Engineer: The binder covers a surface of loops and short helical stretches, rich in proline and cysteine, on a DUF2769 domain-containing protein from Methanobacteriaceae.

The target sequence: MVKFEEIVEKIDRLSGKERAKELEKVAKDCVCPHCPSYNECADKKVEYAFCINGKSESCIDTELGCLCPTCPLAQEYQIGVMYNFYCIRGSEKEQKSDN

The starting minibinder, 94 residues long: GKRFRIEVKDKSLLERLKKLAESDSDSFVIRFPAMKDKGYIEVEGGELTIVINEEVEKNKNLFNRLKRLAEFIKKHAENSEYLLLIILSLANSQ

Co-folded model of the target and the binder:
């Protein structure tokens, strides 16, 4: 099983279109767009996979609930248990390093 | 307020929801702490109702977000284990 950290490192080595393409592959089943904390601002800017990308740049500011435990990506890589609300609090990596 | 009705035939799911709500009754409410009173679930017998508070309807942006969530829950209602996971995720969100 590929560890979440390895997936993040792979993505972090990419930029631009190559990064976007790889992220789309890894996070194809991301549930963030269905989350009550998600909004139209984030949708228009195509923000998702906050567990990898980190917090919303300027769109998501209110915690209304978190669906990360239901996310196939989170289940596959065994994240979303210790940390959540990645869209507001930061990525898994960021929250893990702060603790 | 706006109500989304779901029939739940899985008795095991209903019992697990009852335990989550810490209820002695077959009629109970599941609240989502992060949402406070904006959205919640009422359970009565084998019927689960997603309720969006009337006050939320005044805020179209917030209403659309909670409506989208309610539709997502309803879409997955036939999968008892996934439905439970969704409800637990929201109930444990803080």
């Amino acid at each position: 099983m590929v560890k979440f950290e390895e997936i993040v490192e792979k993505i972090d080595r990419l930029s631009g279109k190559e990064r976007a393409k790889e992220l789309e592959k890894v996070a194809k089943d991301c549930v963030c767009p269905h989350c009550p904390s998600y909004n139209e601002c984030a949708d228009k800017k195509v923000e998702y996979a906050f567990c990898i990308n980190g917090k919303s740049e300027s769109c998501i500011d209110t915690e209304l609930g978190c669906l990360c435990p239901t996310c196939p990506l989170a289940q596959e890589y065994q994240i979303g248990v210790m940390y959540n609300f990645y869209c507001i609090r930061g990525s898994e990596k960021e929250q893990k390093s702060d603790n | 307020g706006k109500r989304f009705r779901i029939e739940v035939k899985d008795k095991s799911l209903l019992e697990r929801l009852k335990k989550l709500a810490e209820s002695d009754s077959d009629s109970f409410v599941i609240r989502f702490p992060a949402m406070k009173d904006k959205g919640y679930i009422e359970v009565e017998g084998g019927e689960l109702t997603i309720v969006i508070n009337e006050e939320v309807e005044k805020n179209k942006n917030l209403f659309n977000r909670l409506k989208r969530l309610a539709e997502f829950i309803k879409k997955h209602a036939e999968n008892s284990e996934y439905l439970l996971l969704i409800i637990l995720s929201l109930a444990n969100s803080q």

How do they meet?

Analyst: All structures and binding outcomes here are computed, not measured. The binder's third helix lies along target Pro33 to Asn39, its fourth helix covers target Gly65 to Thr70, and a loop reaches target Leu64. Each trial mutates the best design so far, the template, and is compared with it.

Engineer: Does mutating binder Phe72 to Asn make a better or a worse binder?

Analyst: A far worse one, by prediction. Phe72, in the third helix, rests against target His34 and Leu67, and the variant has no reliable placement on the target. A small polar amide probably cannot replace the ring's packing.

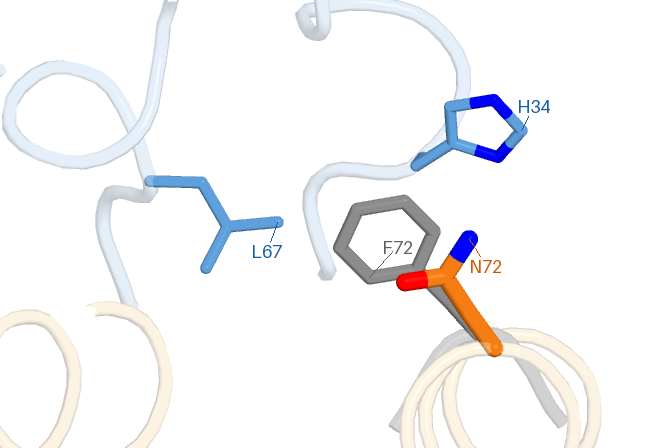
Phe72 to Asn is overlaid on the template's pose, with the old side chain gray, the new one orange, and target His34 and Leu67 blue. Here and below, any dashes link polar atoms that lie close in one sampled model; only those that persist from model to model count as bonds in the text.

Engineer: How does the binder fare with Arg65 to Leu, Arg68 to Ile and Ile86 to Ser?

Analyst: It is predicted to fare far worse, with no dependable bound structure. In the template, Arg65 hydrogen-bonds to the target backbone from Pro36 to Tyr38, Arg68 bonds to it at Pro33, and Ile86 touches target Thr70. Hydrocarbon side chains cannot make those bonds, and serine offers less packing surface, but the effects cannot be separated.

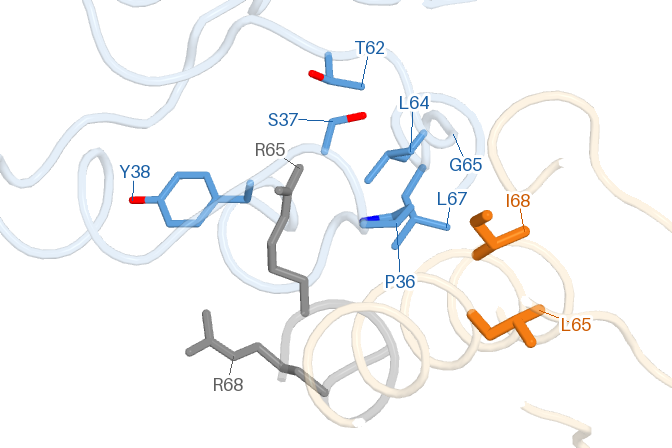
Arg65 to Leu and Arg68 to Ile are overlaid on the template's pose near target Pro36, Ser37 and Tyr38.

Engineer: With Ala34 to Leu, Arg65 to Asn and Leu69 to Phe, should the binder keep, gain or lose binding?

Analyst: It is expected to gain, and becomes the template. In the loop, Leu34 extends alanine's contact with target Leu64 to Glu63 and Phe85. In the third helix, Asn65 bonds to the target backbone at Cys35, Pro36 and Tyr38, while Phe69 reaches target Leu67 as well as Pro36. Binder Arg68 loses its backbone bond, and Phe72 leaves target Leu67. Broader nonpolar packing and a compact amide may both help, though no mutation is isolated.

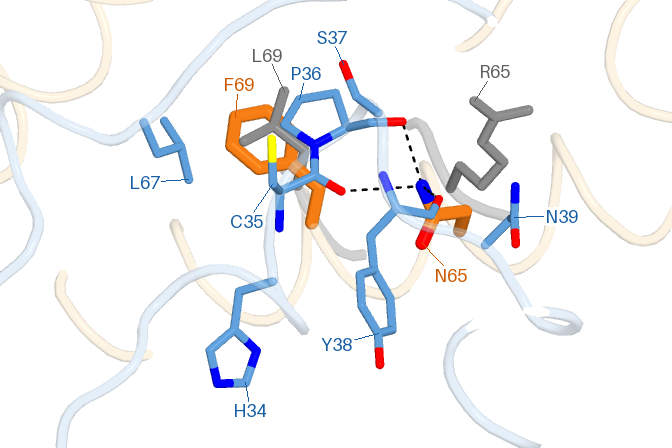
Arg65 to Asn and Leu69 to Phe appear with target His34 through Asn39 and Leu67.

Engineer: Claim: Met35 to Leu with Asn65 to Arg improves the binder. Agree or disagree?

Analyst: Disagree; predicted binding is worse. Loop residue Met35 touches target Pro36 and Leu64, whereas leucine reaches only Leu64. Arg65 stays against target Tyr38 and Asn39 but lacks asparagine's backbone bonds. Either loss could matter.

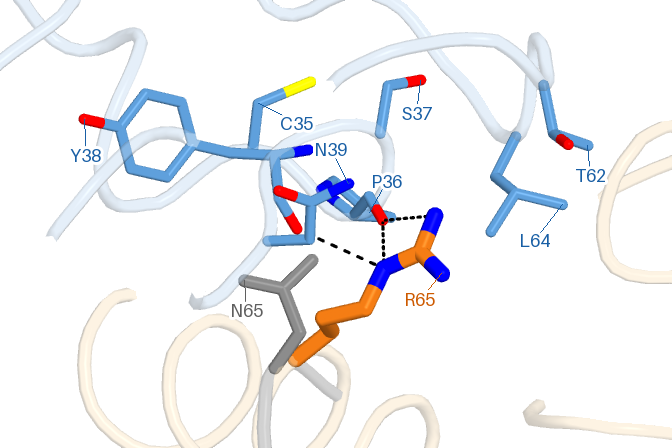
Asn65 to Arg appears beside target Cys35 through Asn39.

Engineer: Do Asn61 to Asp, Asn65 to Arg and Leu85 to Arg make the binder better or worse?

Analyst: Neither; it is modelled as comparable, so the template stays. Arg65 retains only the bond to target Tyr38. Asp61 turns a faint contact with target Glu40 into a backbone bond, though it brings like charges together. Arg85 trades packing against target Thr70 for a hydrogen bond to Gln75. Gains and losses may cancel.

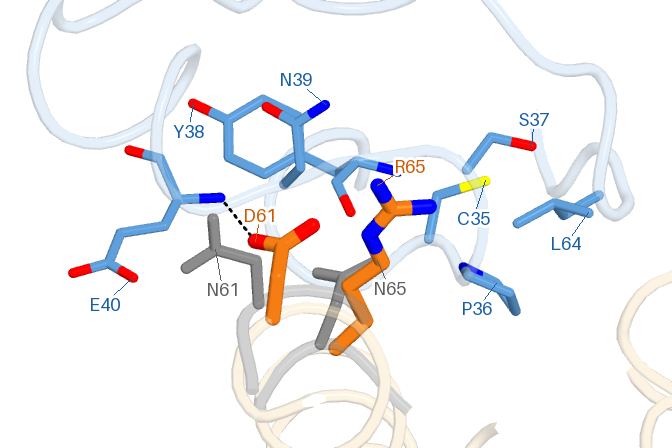
Asn65 to Arg and Asn61 to Asp appear with target Cys35 through Glu40.

Engineer: How does the binder fare with Leu34 to Ala and Phe69 to Ile?

Analyst: Far worse in the prediction, which finds no convincing complex. The template's Leu34 covers target Glu63, Leu64 and Phe85, and its Phe69 covers target Pro36 and Leu67. Shrinking both probably removes too much packing.

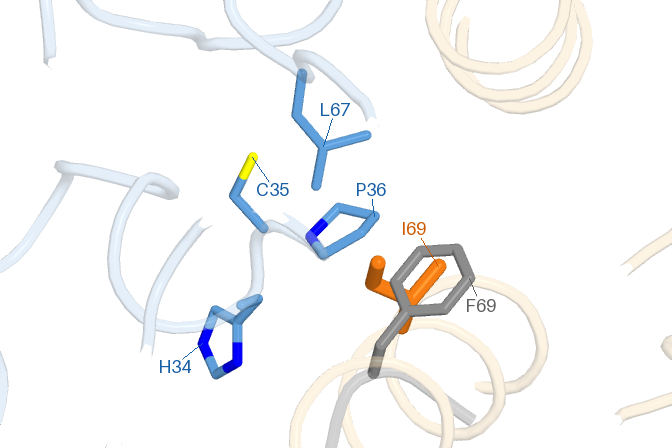
Phe69 to Ile appears with target His34, Cys35, Pro36 and Leu67.

Engineer: Is a binder with Leu34 to Met and Asn65 to Glu expected to keep, gain or lose binding?

Analyst: It is expected to lose a great deal, and its position becomes uncertain. Glutamate cannot donate the hydrogen bonds asparagine can offer the target backbone, and target Glu40 may repel it. Methionine may also fit leucine's patch around target Leu64 less well.

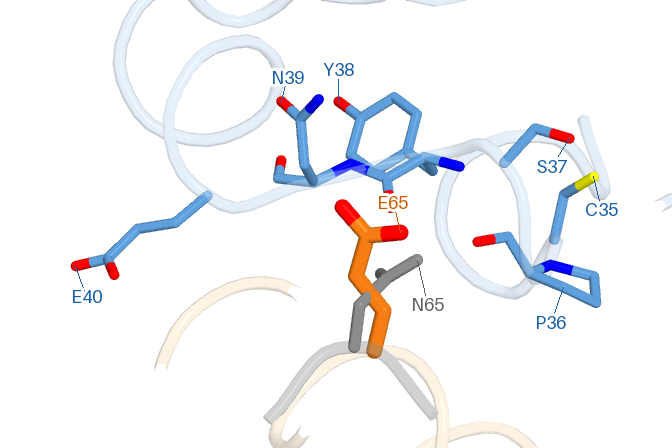
Asn65 to Glu is overlaid on the template's pose beside target Cys35 through Glu40.

Engineer: Claim: Leu20 to Asn with Leu85 to Asn improves the binder. Agree or disagree?

Analyst: Agree; it is predicted to bind better, and both mutations carry forward. Position 20, in the first helix, has no lasting target contact either way. In the fourth helix, Asn85 only grazes target Thr70, where leucine packs. Binder Arg68 regains its bond to target Pro33, but other packing disappears, so the contacts do not clearly explain the gain.

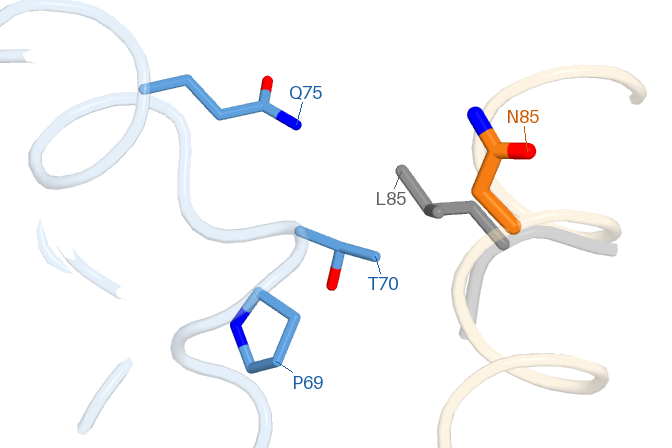
Leu85 to Asn appears with target Pro69, Thr70 and Gln75.

Engineer: Does Ser93 to Gln make the binder better or worse?

Analyst: Better, by prediction, and this becomes the template. Ser93, in the binder's tail, holds no consistent contact at this stage. Glutamine lies against target Cys66 and hydrogen-bonds to its backbone, probably thanks to its longer reach.

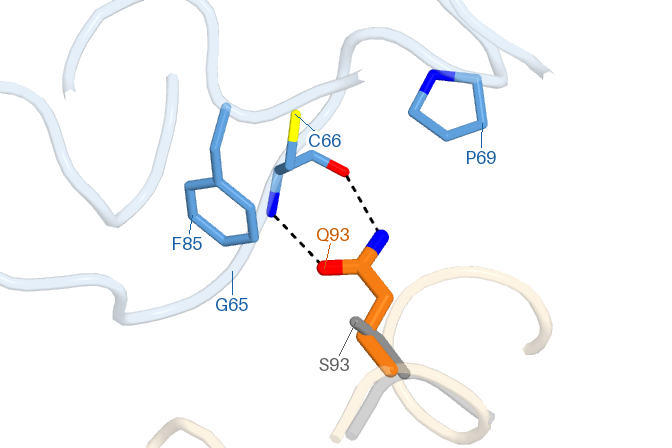
Ser93 to Gln appears with target Gly65, Cys66, Pro69 and Phe85.

Engineer: How does the binder fare with Leu90 to Val?

Analyst: It is predicted to fare worse. From the fourth helix, leucine sits against target Gly65 and Leu67, which the shorter valine only brushes. Binder Asn65 also loses its bonds to target Cys35 and Pro36, suggesting that this packing helps seat the neighbouring helix.

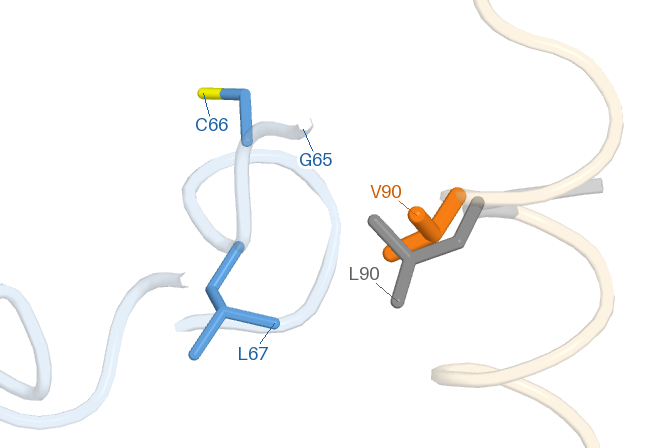
Leu90 to Val appears with target Gly65, Cys66 and Leu67.

Engineer: With Asn65 to Arg alone, should the binder keep, gain or lose binding?

Analyst: It is expected to lose binding. Arginine bonds to the target backbone at Ser37 and Tyr38, giving up Cys35 and Pro36, and binder Leu66 comes away from target Pro36. This isolates a preference for asparagine, whose short amide may let the helix sit closer.

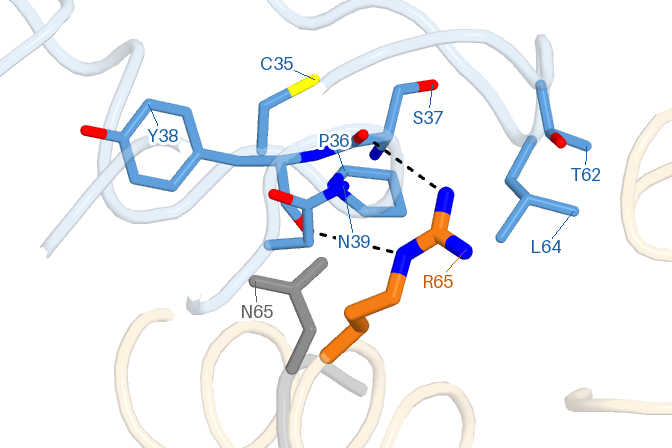
Asn65 to Arg appears with target Cys35 through Asn39, Thr62 and Leu64.

Engineer: Claim: Leu34 to Asn with Met35 to Phe improves the binder. Agree or disagree?

Analyst: Disagree; modelled binding is worse. Asn34 keeps target Leu64 but loses Phe85, while Phe35 retains methionine's partners, target Pro36 and Leu64. Binder Asn65 loses its bonds to target Cys35 and Pro36. A polar residue may suit this greasy patch poorly, or the new ring may shift the fit.

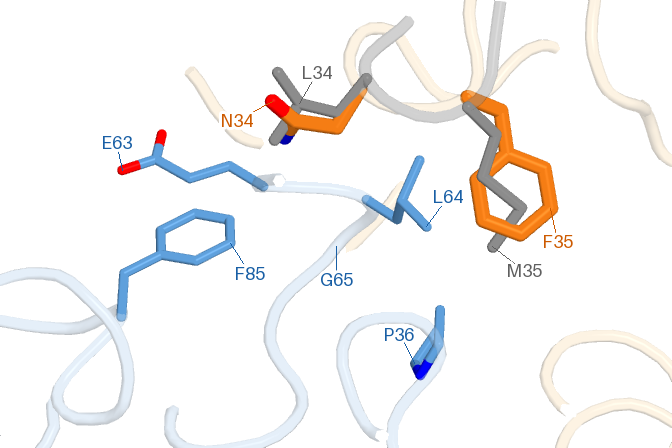
Leu34 to Asn and Met35 to Phe appear with target Pro36, Leu64 and Phe85.

Engineer: Does Ile86 to Trp make a better or a worse binder?

Analyst: A far worse one, as computed. Ile86, in the fourth helix, meets target Thr70, and with tryptophan no trustworthy bound arrangement emerges. The large indole probably lacks room there.

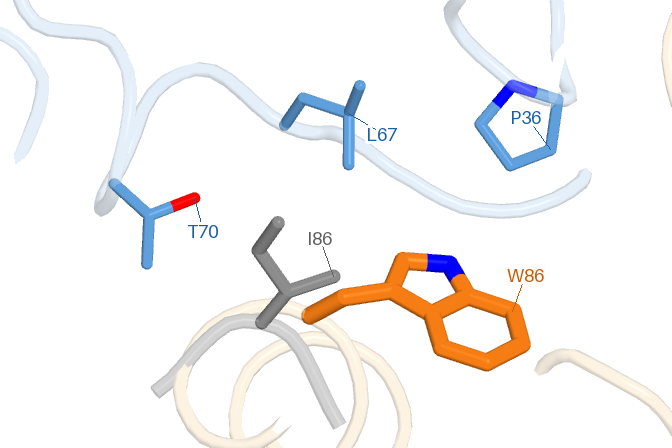
Ile86 to Trp is overlaid on the template's pose near target Pro36, Leu67 and Thr70.

Engineer: How does the binder fare with Asn65 to Lys?

Analyst: It is predicted to fare far worse. Lysine still touches target Tyr38 and Asn39 but makes none of asparagine's backbone bonds, and binder Leu66 loses target Pro36. Lysine can donate hydrogen bonds, so the donor's length and geometry seem to matter.

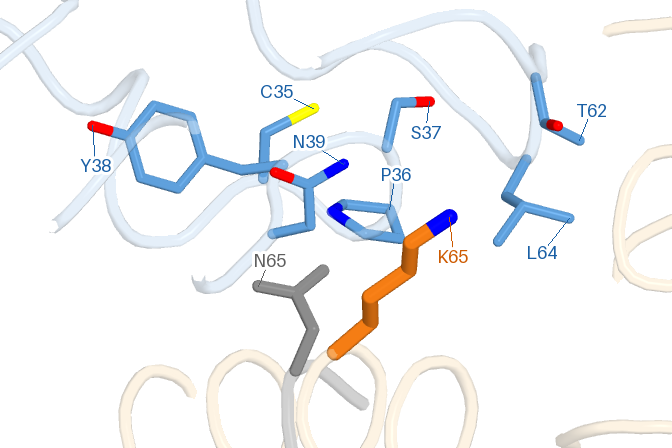
Asn65 to Lys appears beside target Cys35 through Asn39.

Engineer: With Met35 to Val, Asn65 to Phe and Phe69 to Trp, should the binder keep, gain or lose binding?

Analyst: A large loss is expected. Val35 gives up target Pro36 and scarcely reaches Leu64. Phe65 lies along target Cys35 to Tyr38 without hydrogen bonds, while Trp69 keeps the contact with target Pro36. Covering polar backbone without bonding to it may be costly, though any of these mutations could contribute.

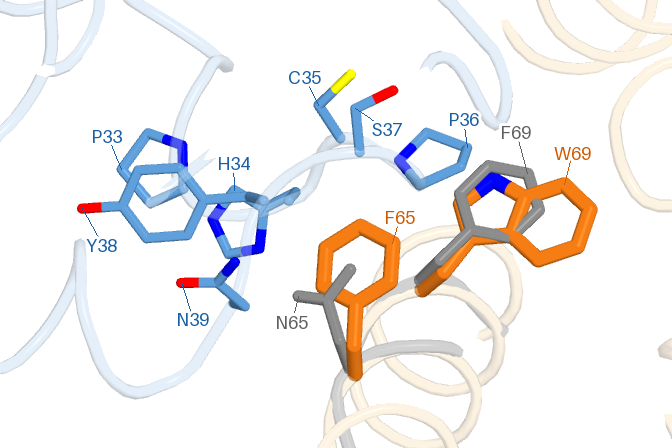
Asn65 to Phe and Phe69 to Trp appear with target Pro33 through Asn39.

Engineer: Claim: Arg68 to Leu with Gln93 to Ile improves the binder. Agree or disagree?

Analyst: Disagree; predicted binding is far worse, with no settled placement. In this template, Arg68 forms a salt bridge with target Asp43, and Gln93 bonds to the backbone of target Cys66. Nonpolar side chains can do neither, but which loss matters more is unresolved.

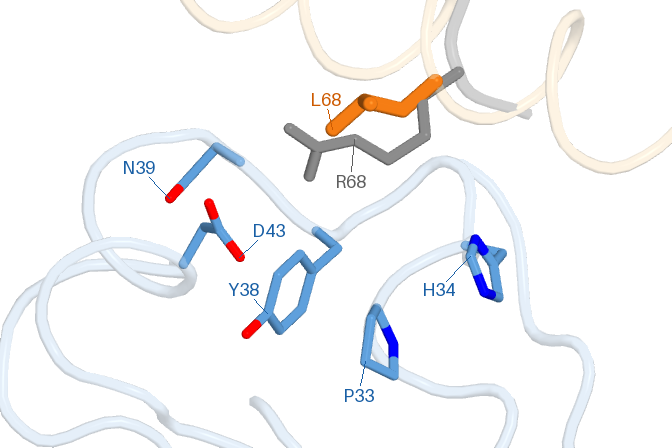
Arg68 to Leu appears with target Pro33, His34 and Asp43.

Engineer: Does Phe69 to Val make the binder better or worse?

Analyst: Far worse, by prediction. Valine still touches target Pro36, although binder Leu66 no longer does. That modest change hardly explains so large a drop. Valine presumably buries less of the proline than a flat ring does, and it also suits helices less well.

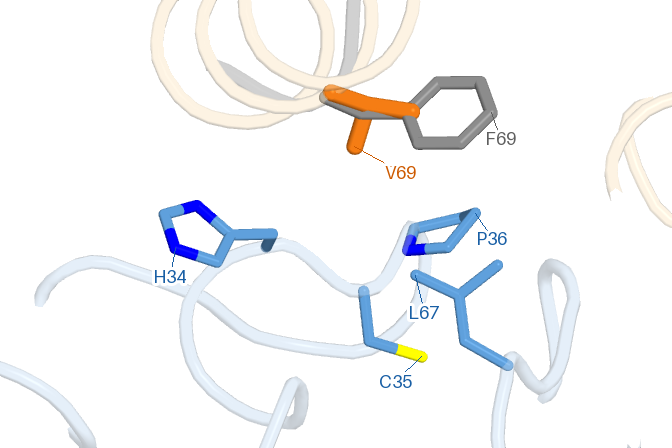
Phe69 to Val appears with target His34, Cys35, Pro36 and Leu67.

Engineer: How does the binder fare with Leu34 to Tyr, Phe69 to Tyr and Leu90 to Lys?

Analyst: Far worse in the prediction, which cannot place it reliably. In the template, Leu34 meets target Leu64 and Phe85, Phe69 meets target Pro36, and Leu90 meets target Gly65 and Leu67. Added bulk, hydroxyls and a charge plausibly disrupt these nonpolar contacts, with no single cause identifiable.

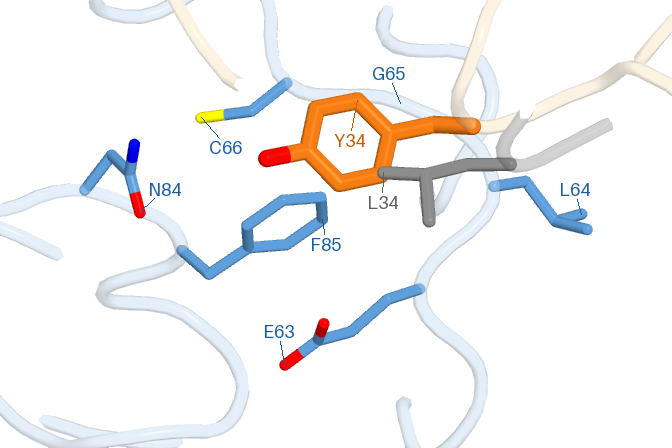
Leu34 to Tyr is overlaid on the template's pose near target Glu63, Leu64 and Phe85.

Engineer: Which design comes out best overall?

Analyst: The one carrying Leu20 to Asn, Ala34 to Leu, Arg65 to Asn, Leu69 to Phe, Leu85 to Asn and Ser93 to Gln. It is predicted to bind far better than the starting design, with a confidently modelled interface.

Its sequence: GKRFRIEVKDKSLLERLKKNAESDSDSFVIRFPLMKDKGYIEVEGGELTIVINEEVEKNKNLFNNLKRFAEFIKKHAENSEYLLNIILSLANQQ

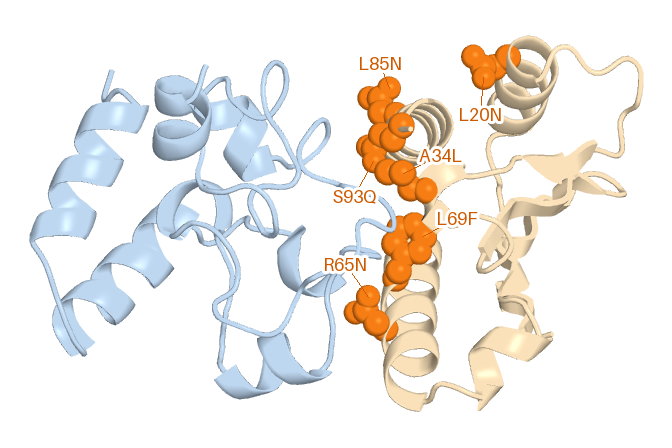
The whole final complex shows the target in pale blue, the binder in pale orange, and side chains that differ from the start as orange spheres.

Engineer: What does this target want from a binder?

Analyst: The predictions favor hydrogen bonds to its loop backbone, surrounded by well-fitted nonpolar packing. On the polar side, that means the short amide of binder Asn65 for target Cys35, Pro36 and Tyr38, and the longer Gln93 for target Cys66. Binder Arg68 pairs with target Asp43, though its contribution is never isolated.

For packing, they favor aromatic rings at binder Phe69, over target Pro36, and binder Phe72, against target Val31 and His34. Medium-sized aliphatic residues suit the fourth helix, with Ile86 on target Thr70 and Leu90 on target Gly65 and Leu67. The binder's Leu34 and Met35 cover target Leu64, Phe85 and Pro36, with support only from combined mutations.

The changes to avoid in the binder are long, charged side chains at position 65, smaller ones at 69, 72 or 90, and a bulky ring at 86. Less certainly, the predictions also disfavor polar groups on the nonpolar patches and hydrocarbon in place of the side chains that bond to the target.